# Antibody Fv variants modelled against ribosomal protein bL21

The target was bacterial large ribosomal subunit protein bL21.

Target sequence: MYAVVKTGGKEYKISKGDLVRVEKLEGKVGDQVTLSDVLMVSDEGQVQVGTPFLANTMITGEIVQEIKGKKVLTYKMKRRKNYRRFKGHRQTYTYLKVNDIQTGTME

Starting Fv, numbered sequentially along each chain: VH: QVQLQQWGAGLLKPSETLSLTCAVYGGSLKDVLLSWIRQPPGKGLEWIGEINLYGNTNYNPSLKSRVTMSVDTSKNQFSLKVSSVTAADTAVYFCARHDEQIPQDIVWGKGTTVTVSS VL: QSVLTQPPSASGTPGQRVSISCSGSSSMDGDYLVWWYQQLPGTAPKLLIFVNNYRPSGVPDRFSGSKSGTSASLAISGLRSEDEADYYCAAQVDSIDAYVFGTGTKVTVL

The predicted pose of the binder on its target:
């Protein structure tokens, strides 16, 4: 069973028990979080697709760690020629442990 | 399921250029790092470098002057070149795909033996 | 230079616990995360542990990882003959934008 969830402007294919690196979430290590913007769920070949999101479907998880990504050139620096030196930027991410993919019946 | 297939010339003379290619099947190049790793006979693993679908690279500093990687997104393939080879470049060469979002999603090629004659 | 140092060998009898250290060189910041790989003879490495202490699906829970500062460890509890292999730690080293493999440990089951 897997789901596709949207958070931080990005989509992630996840399963229960996965560790996933997502765009920074508010919270601290150990906090429980819920992601509700679930685009689809696939279970034993049975696929449910949202329009755009599935109702009564959520991902529950725990914040495990905050991590910095690889150094990259920022778009802002390229747009401001002649005013700033080239500067590396490291995006901040959250490692999220997926505890459950909860699907419900309609209320 | 993602699979990697790799190929290239296995026997080289000193000063030639090593050239290997790896194809990615059943998976996207989006949000992944594509890497090459080598292992000399009886020795440990050595990371050579990585590339993303945009062509951005990072190389092992000890090899950087001789290494070039490229990606062909239309073929879902990436390649390694190592210039000016010597016997020290004799190794098994592996390609690998590391998902940047799902850190447990790592796939390795089966390896290509490259021998540089003395 | 950034180096992850492992003991060259470790051994045990079936059922014992074996631990393999992975120590970062003084040039490495203690914030790096560790992967562990098992390599059977003639094969590509297989992921055992990622992000210090997590197991991918299908890896037995007798494999465990830990990390404190620049010191990481892989433990194999309930040692089995099929665990005889080479083991590598690995880490991303931000100061050089490079990935580093440990020096490797050969585990022998007696």
């Amino acid at each position: 069973m897997y789901a596709v969830v949207k958070t931080g402007g990005k989509e992630y294919k996840i399963s229960k028990g996965d560790l996933v690196r997502v765009e920074k979430l508010e919270g601290k290590v150990g906090d429980q979080v819920t992601l509700s913007d679930v685009l689809m769920v696939s279970d034993e070949g049975q696929v449910q697709v949202g329009t755009p999101f599935l109702a009564n479907t959520m991902i529950t998880g725990e914040i495990v760690q905050e991590i910095k990504g690889k150094k990259v050139l920022t778009y802002k620096m390229k747009r401001r020629k002649n005013y700033r030196r080239f500067k590396g930027h490291r995006q901040t991410y959250t490692y999220l442990k997926v505890n459950d993919i909860q699907t419900g019946t309609m209320e | 399921q993602v699979q990697l297939q790799q190929w290239g010339a296995g026997l080289l003379k000193p000063s030639e250029t090593l050239s290997l290619t790896c194809a990615v099947y059943g998976g996207s190049l989006k949000d992944v790092l594509l890497s090459w790793i080598r292992q000399p006979p009886g020795k440990g693993l050595e990371w050579i470098g990585e590339i993303n679908l945009y062509g951005n690279t990072n190389y092992n500093p000890s090899l950087k002057s001789r290494v070039t990687m490229s990606v062909d997104t239309s073929k879902n393939q990436f390649s390694l070149k190592v210039s000016s080879v010597t016997a020290a470049d004799t190794a098994v060469y592996f390609c690998a795909r590391h998902d940047e979002q799902i850190p447990q999603d790592i796939v390795w090629g089966k390896g290509t033996t490259v021998t540089v004659s003395s | 230079q950034s180096v992850l140092t492992q003991p060259p060998s470790a051994s045990g009898t079936p059922g014992q616990r074996v631990s393999i250290s992975c120590s970062g060189s003084s040039s490495m910041d203690g914030d790096y995360l560790v992967w562990w790989y098992q390599q059977l003879p003639g094969t590509a490495p297989k992921l055992l542990i990622f992000v210090n202490n997590y197991r991918p699906s299908g890896v037995p829970d007798r494999f465990s990882g830990s990390k404190s500062g620049t010191s990481a460890s892989l433990a194999i509890s309930g040692l089995r003959s099929e665990d005889e292999a080479d083991y590598y730690c690995a880490a991303q080293v931000d100061s050089i934008d490079a990935y580093v493999f440990g020096t490797g440990t050969k585990v022998t089951v007696l």

All structures and binding outcomes were computational predictions, and none was measured.

## 1. Heavy Q101E/light L33Q

Heavy Q101 (CDR-H3) lay against target Y12 and shared a backbone hydrogen bond with R21, while light L33 (CDR-L1) touched target Q65 and Y95. The candidate scored below the start. Glutamate added a salt bridge to target K10, but glutamine, though hydrogen-bonded to Q65, left Y95. The lost nonpolar packing may have outweighed the polar additions.

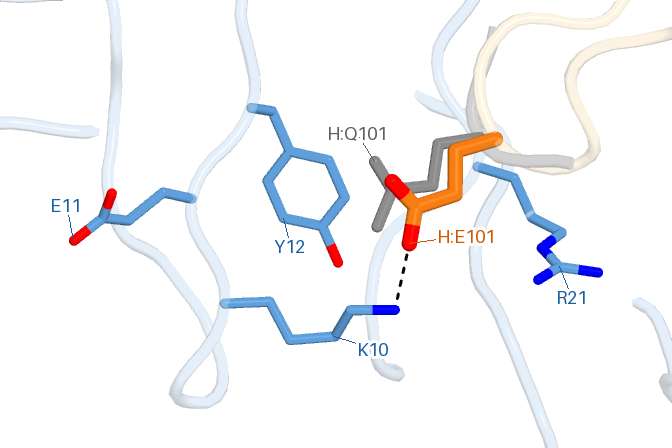
Heavy Q101E near target K10, Y12 and R21, with the old side chain gray, the new one orange and target residues blue. The close-ups each come from a single predicted structure, whose polar contacts are dashed; the description keeps to bonds found in a majority of the models.

## 2. Heavy L33Q/light V51F

Heavy L33 (CDR-H1) contacted target K70, and light V51 (CDR-L2) met target L19 and Y95. Replacing both gave a predicted loss. The new residues kept those partners, but light L33 separated from Y95, perhaps crowded by the phenylalanine.

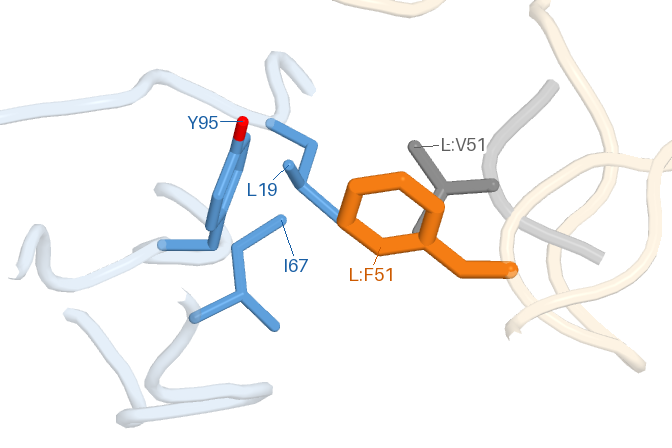
Light V51F beside target L19, I67 and Y95.

## 3. Heavy E100Y/Q104N

In CDR-H3, the heavy E100 backbone hydrogen-bonded to target R21, and heavy Q104 bonded to target D18 and the L19 backbone. The pair was predicted to be deleterious. Tyrosine retained the R21 bond, whereas asparagine made no stable contact, probably because its shorter side chain could not reach.

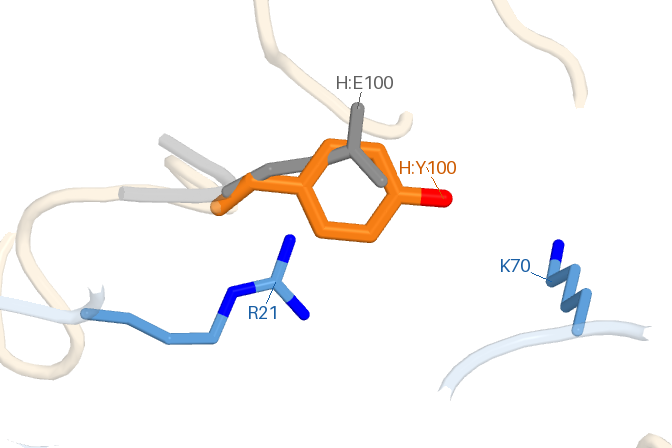
Heavy E100Y with target R21 and K70.

## 4. Heavy Q101Y

Heavy Q101, which contacted target Y12 and the R21 backbone, was mutated alone. Predicted binding was essentially unchanged. Tyrosine kept both contacts and also packed against R21. Elsewhere, new salt bridges and lost hydrogen bonds may have offset one another.

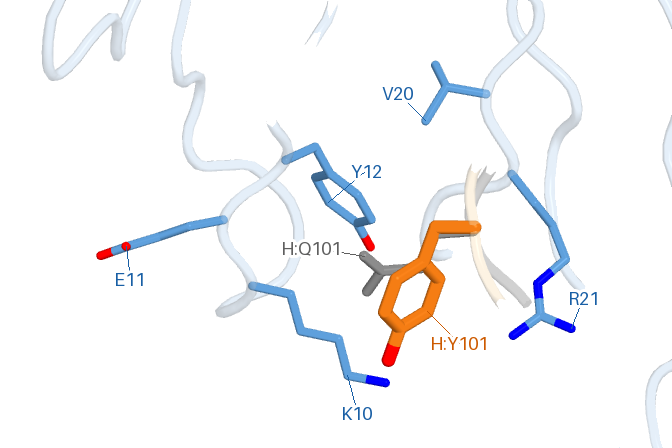
Heavy Q101Y near target Y12, V20 and R21.

## 5. Light F50R

Light F50, a framework residue, rested on target L19. The arginine variant was predicted to bind worse. It still reached L19, but a charged side chain is probably a poorer partner for leucine than a phenyl ring.

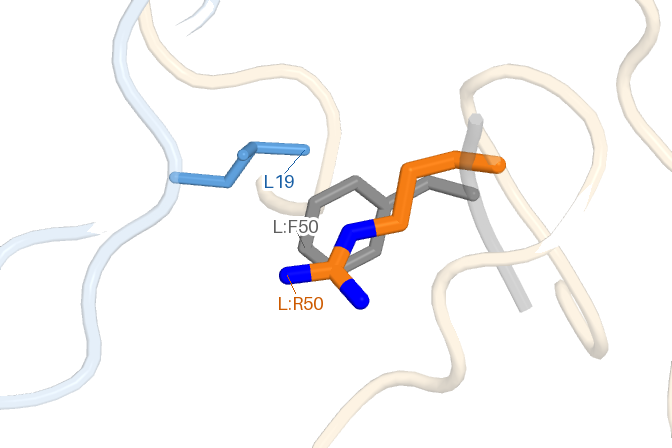
Light F50R beside target L19.

## 6. Heavy D31Y/I102P

Heavy D31 (CDR-H1) only grazed target K10, and heavy I102 (CDR-H3) packed against target V20. This candidate scored below the working design. Tyrosine reached target V4 and K13, and proline met L19, V20 and Y95. However, the pose shifted, breaking the bonds from heavy E100 and Q101 to target R21 and from heavy E50 to target K70. Proline may have distorted the loop, although neither mutation was isolated.

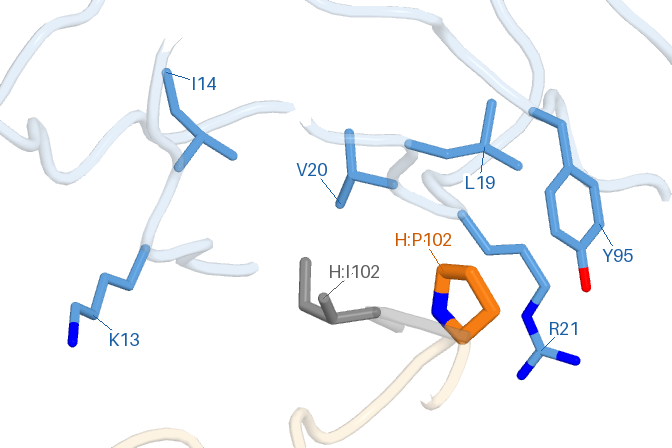
Heavy I102P among target L19, V20, R21 and Y95.

## 7. Heavy P103F/light Y54P

Heavy P103 (CDR-H3) sat against target L19 and Y95, and light Y54 (CDR-L2) against target L19, V64 and K97. The predicted loss was large. No reliable pose emerged, so contacts could not explain it; excess bulk in CDR-H3 and a disrupted CDR-L2 were both plausible.

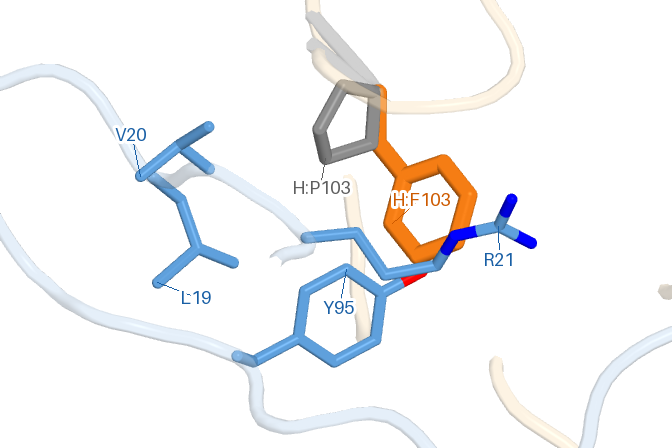
Heavy P103F superimposed on the earlier pose, near target L19, R21 and Y95.

## 8. Heavy P103M

The same proline, touching target L19 and Y95, was changed to methionine. This gave a predicted gain and replaced the start as the working design. Methionine kept both partners, reached target R21 and formed a backbone hydrogen bond with L19. It probably benefited from a flexible nonpolar side chain and from a backbone NH, which proline lacks, able to pair with the target strand.

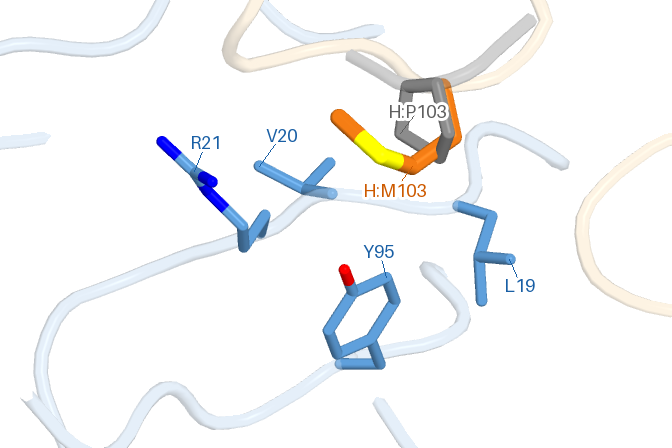
Heavy P103M with target L19, R21 and Y95.

## 9. Light Y54A/D94E

Light Y54 covered target L19 and V64, while light D94 (CDR-L3) touched target K70 and formed a salt bridge with R90. The candidate scored far below the working design. Alanine scarcely reached L19, and glutamate kept K70 but lost R90. Reduced hydrophobic packing and the broken ion pair may both have contributed.

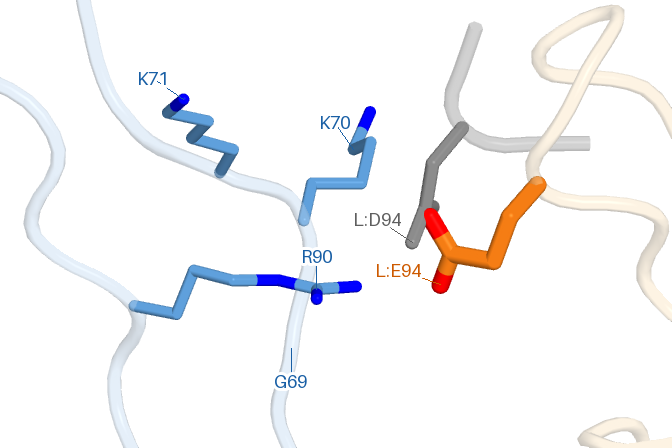
Light D94E near target K70 and R90.

## 10. Heavy Q104Y/light D94N

Heavy Q104 hydrogen-bonded to target D18 and L19, and light D94 engaged target K70 and R90. The double mutant was predicted to bind far worse. Tyrosine found no lasting contact, asparagine only brushed target K68 and R90, and heavy M103 lost its backbone bond to L19. As in candidate 3, removing the glutamine may have loosened CDR-H3 from the strand.

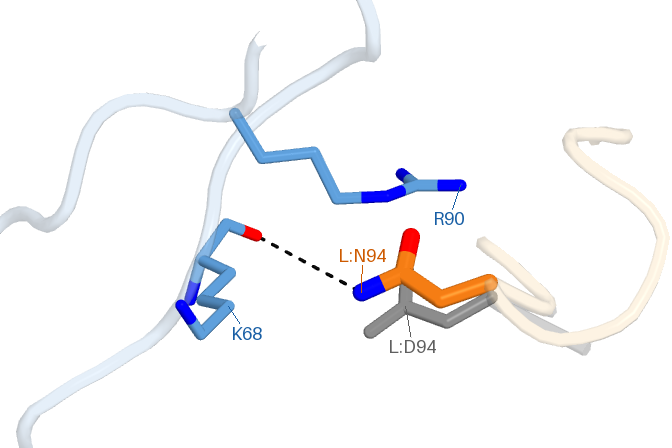
Light D94N near target K68 and R90, with the old binder superimposed on the new pose.

## 11. Heavy D99S/M103L

Heavy D99 (CDR-H3) had no stable target contact, while heavy M103 engaged target L19, R21 and Y95. The pair was predicted to be neutral and was not retained. Serine also stayed clear of the target. Leucine lost R21 but preserved the other packing and the L19 backbone bond, suggesting that another aliphatic residue could serve here.

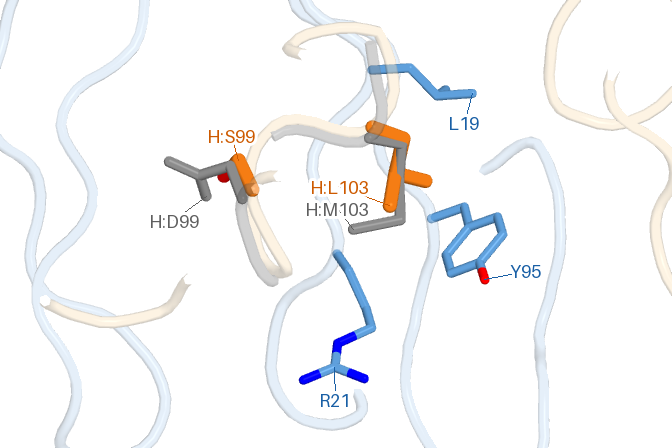
Heavy D99S/M103L with target L19, R21 and Y95.

## 12. Heavy Q101Y

Heavy Q101, still contacting target Y12 and R21, was mutated with heavy M103 now present. The candidate scored about level with the working design and was not kept. Tyrosine reproduced the glutamine contacts, while a few others disappeared, including the salt bridge from light D94 to target R90.

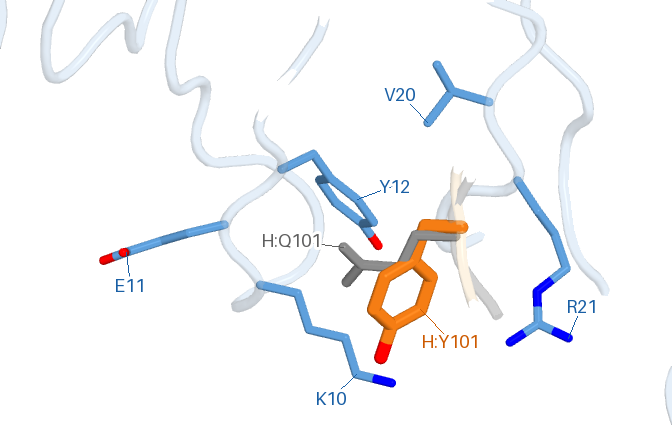
Heavy Q101Y beside target Y12, V20 and R21.

## 13. Heavy Q101Y/light D94G

Heavy Q101 contacted target Y12 and R21, and light D94 contacted target K70 and R90. Mutating both was predicted to be beneficial, and both mutations were carried forward. Tyrosine kept the existing contacts, and glycine formed a backbone hydrogen bond with K70. Comparison with candidate 12 pointed to glycine, whose small size and flexibility may have let the backbones approach, though it was never tested without the tyrosine.

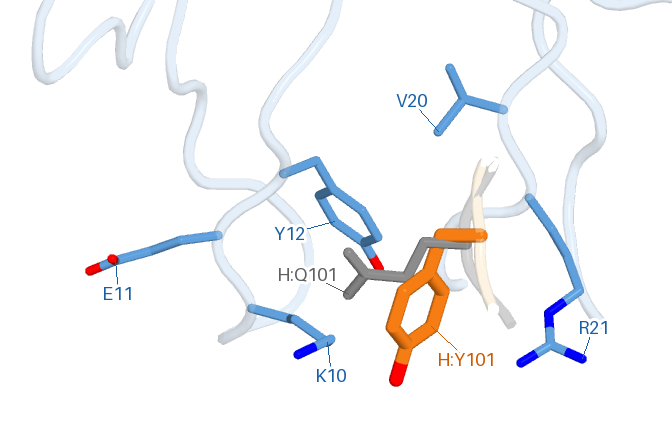
Heavy Q101Y with target K10, Y12 and R21.

## 14. Light G94D/D97N

In CDR-L3, light G94 bonded to the target K70 backbone, and light D97 lay against the same lysine. A predicted loss followed. The restored aspartate touched target G69 and K70 without the backbone bond, while asparagine moved to K71. Loss of that bond was a plausible cause.

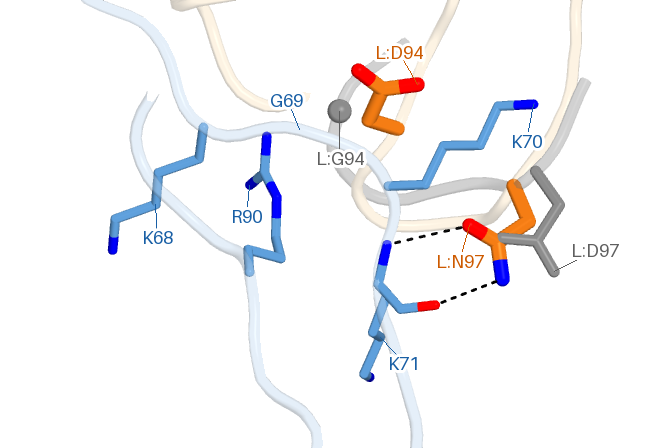
Light G94D/D97N near target G69, K70 and K71.

## 15. Heavy M103H

Heavy M103 bonded to the target L19 backbone and packed among L19, R21 and Y95. Histidine was predicted to be strongly deleterious. The complex could not be modelled confidently, leaving no contacts to interpret, but a rigid polar ring may fit this largely nonpolar site poorly.

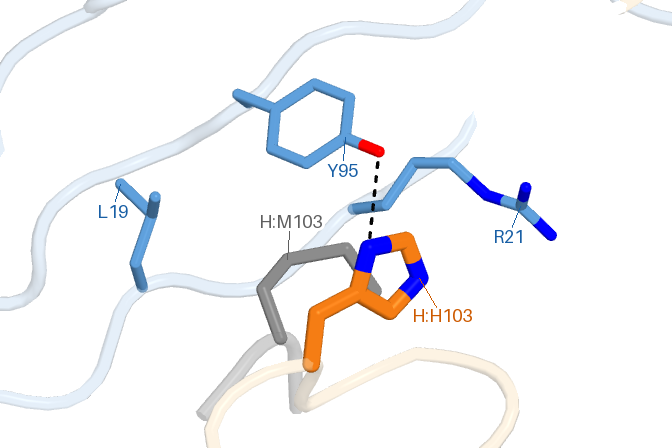
Heavy M103H with target L19, R21 and Y95.

## 16. Light D97N

Light D97, adjoining target K70, was mutated alone. The change was predicted to be neutral and was not adopted. Asparagine made no persistent contact, suggesting that this interaction was dispensable and that light G94D drove the loss in candidate 14.

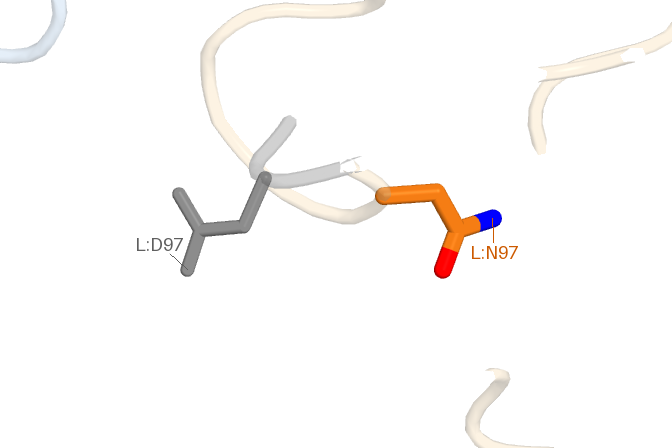
Light D97N, with the old binder superimposed on the new pose and no target residue near enough to draw.

## 17. Light Y54F

Light Y54 rested against target L19 and V64. Removing its hydroxyl left predicted binding about the same, and the working design stood. Phenylalanine kept both contacts, so the ring appeared sufficient.

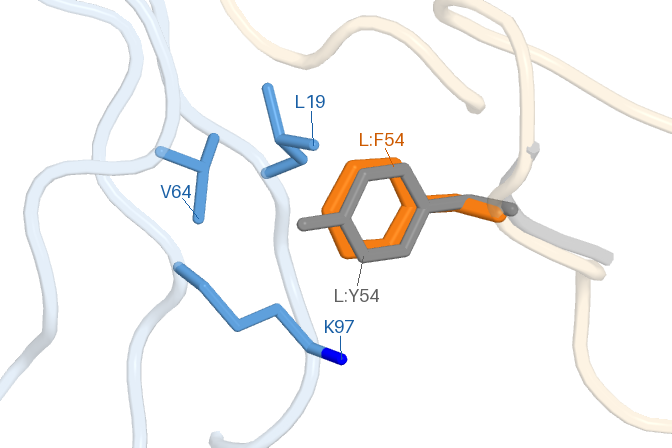
Light Y54F beside target L19, V64 and K97.

## 18. Heavy D99S/light Y54F

Heavy D99 lacked a stable target partner, and light Y54 touched target L19 and V64. The candidate scored above the working design and replaced it. Neither position changed partners, but heavy E100 regained its bond to target R21, and heavy Y101 reached target V20 and hydrogen-bonded to the K13 backbone. Heavy I102 lost V20, and heavy Q104 its bond to D18. Serine may have indirectly resettled CDR-H3, although the neutral candidates 11 and 17 suggested that the benefit depended on the combination.

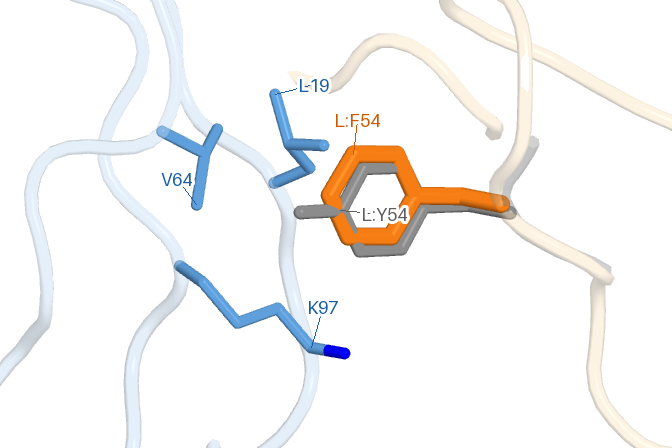
Light Y54F near target L19, V64 and K97.

## Final design and target preferences

Candidate 18 was the best overall and was predicted to bind far better than the start. It carried heavy D99S/Q101Y/P103M and light Y54F/D94G.

Final sequence: VH: QVQLQQWGAGLLKPSETLSLTCAVYGGSLKDVLLSWIRQPPGKGLEWIGEINLYGNTNYNPSLKSRVTMSVDTSKNQFSLKVSSVTAADTAVYFCARHSEYIMQDIVWGKGTTVTVSS VL: QSVLTQPPSASGTPGQRVSISCSGSSSMDGDYLVWWYQQLPGTAPKLLIFVNNFRPSGVPDRFSGSKSGTSASLAISGLRSEDEADYYCAAQVGSIDAYVFGTGTKVTVL

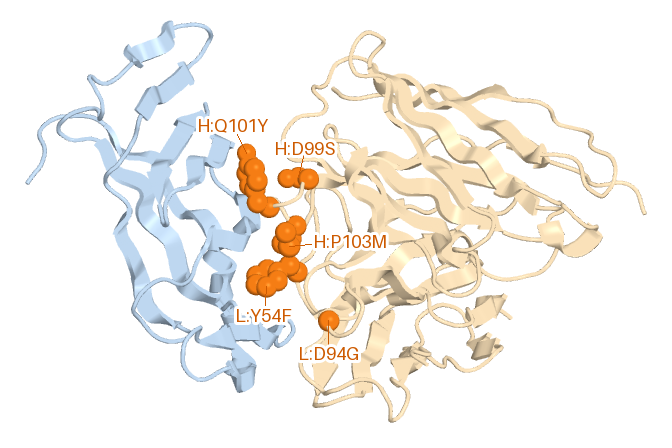
The final complex, with the target pale blue, the binder pale orange and side chains differing from the start as orange spheres.

The predictions favored a CDR-H3 hydrogen-bonded along target G17 to R21. Heavy 103 suited an aliphatic residue with a backbone NH, such as methionine, against target L19 and Y95. Heavy 101 accepted glutamine or tyrosine beside target Y12. Isoleucine at heavy 102 and glutamine at heavy 104 seemed worth keeping, though both were changed only in pairs, and serine at heavy 99 appeared to help in context.

In the light chain, the models favored nonpolar cover for target L19, V64 and Y95: leucine at 33, valine at 51 and aromatic rings at 50 and 54. Glycine was preferred at light 94, beside the target K70 loop. The clearest choices to avoid were proline or histidine at heavy 103 and arginine at light 50. Paired mutations also argued against proline at heavy 102, glutamine at light 33, added bulk at light 51 and removal of the ring at light 54.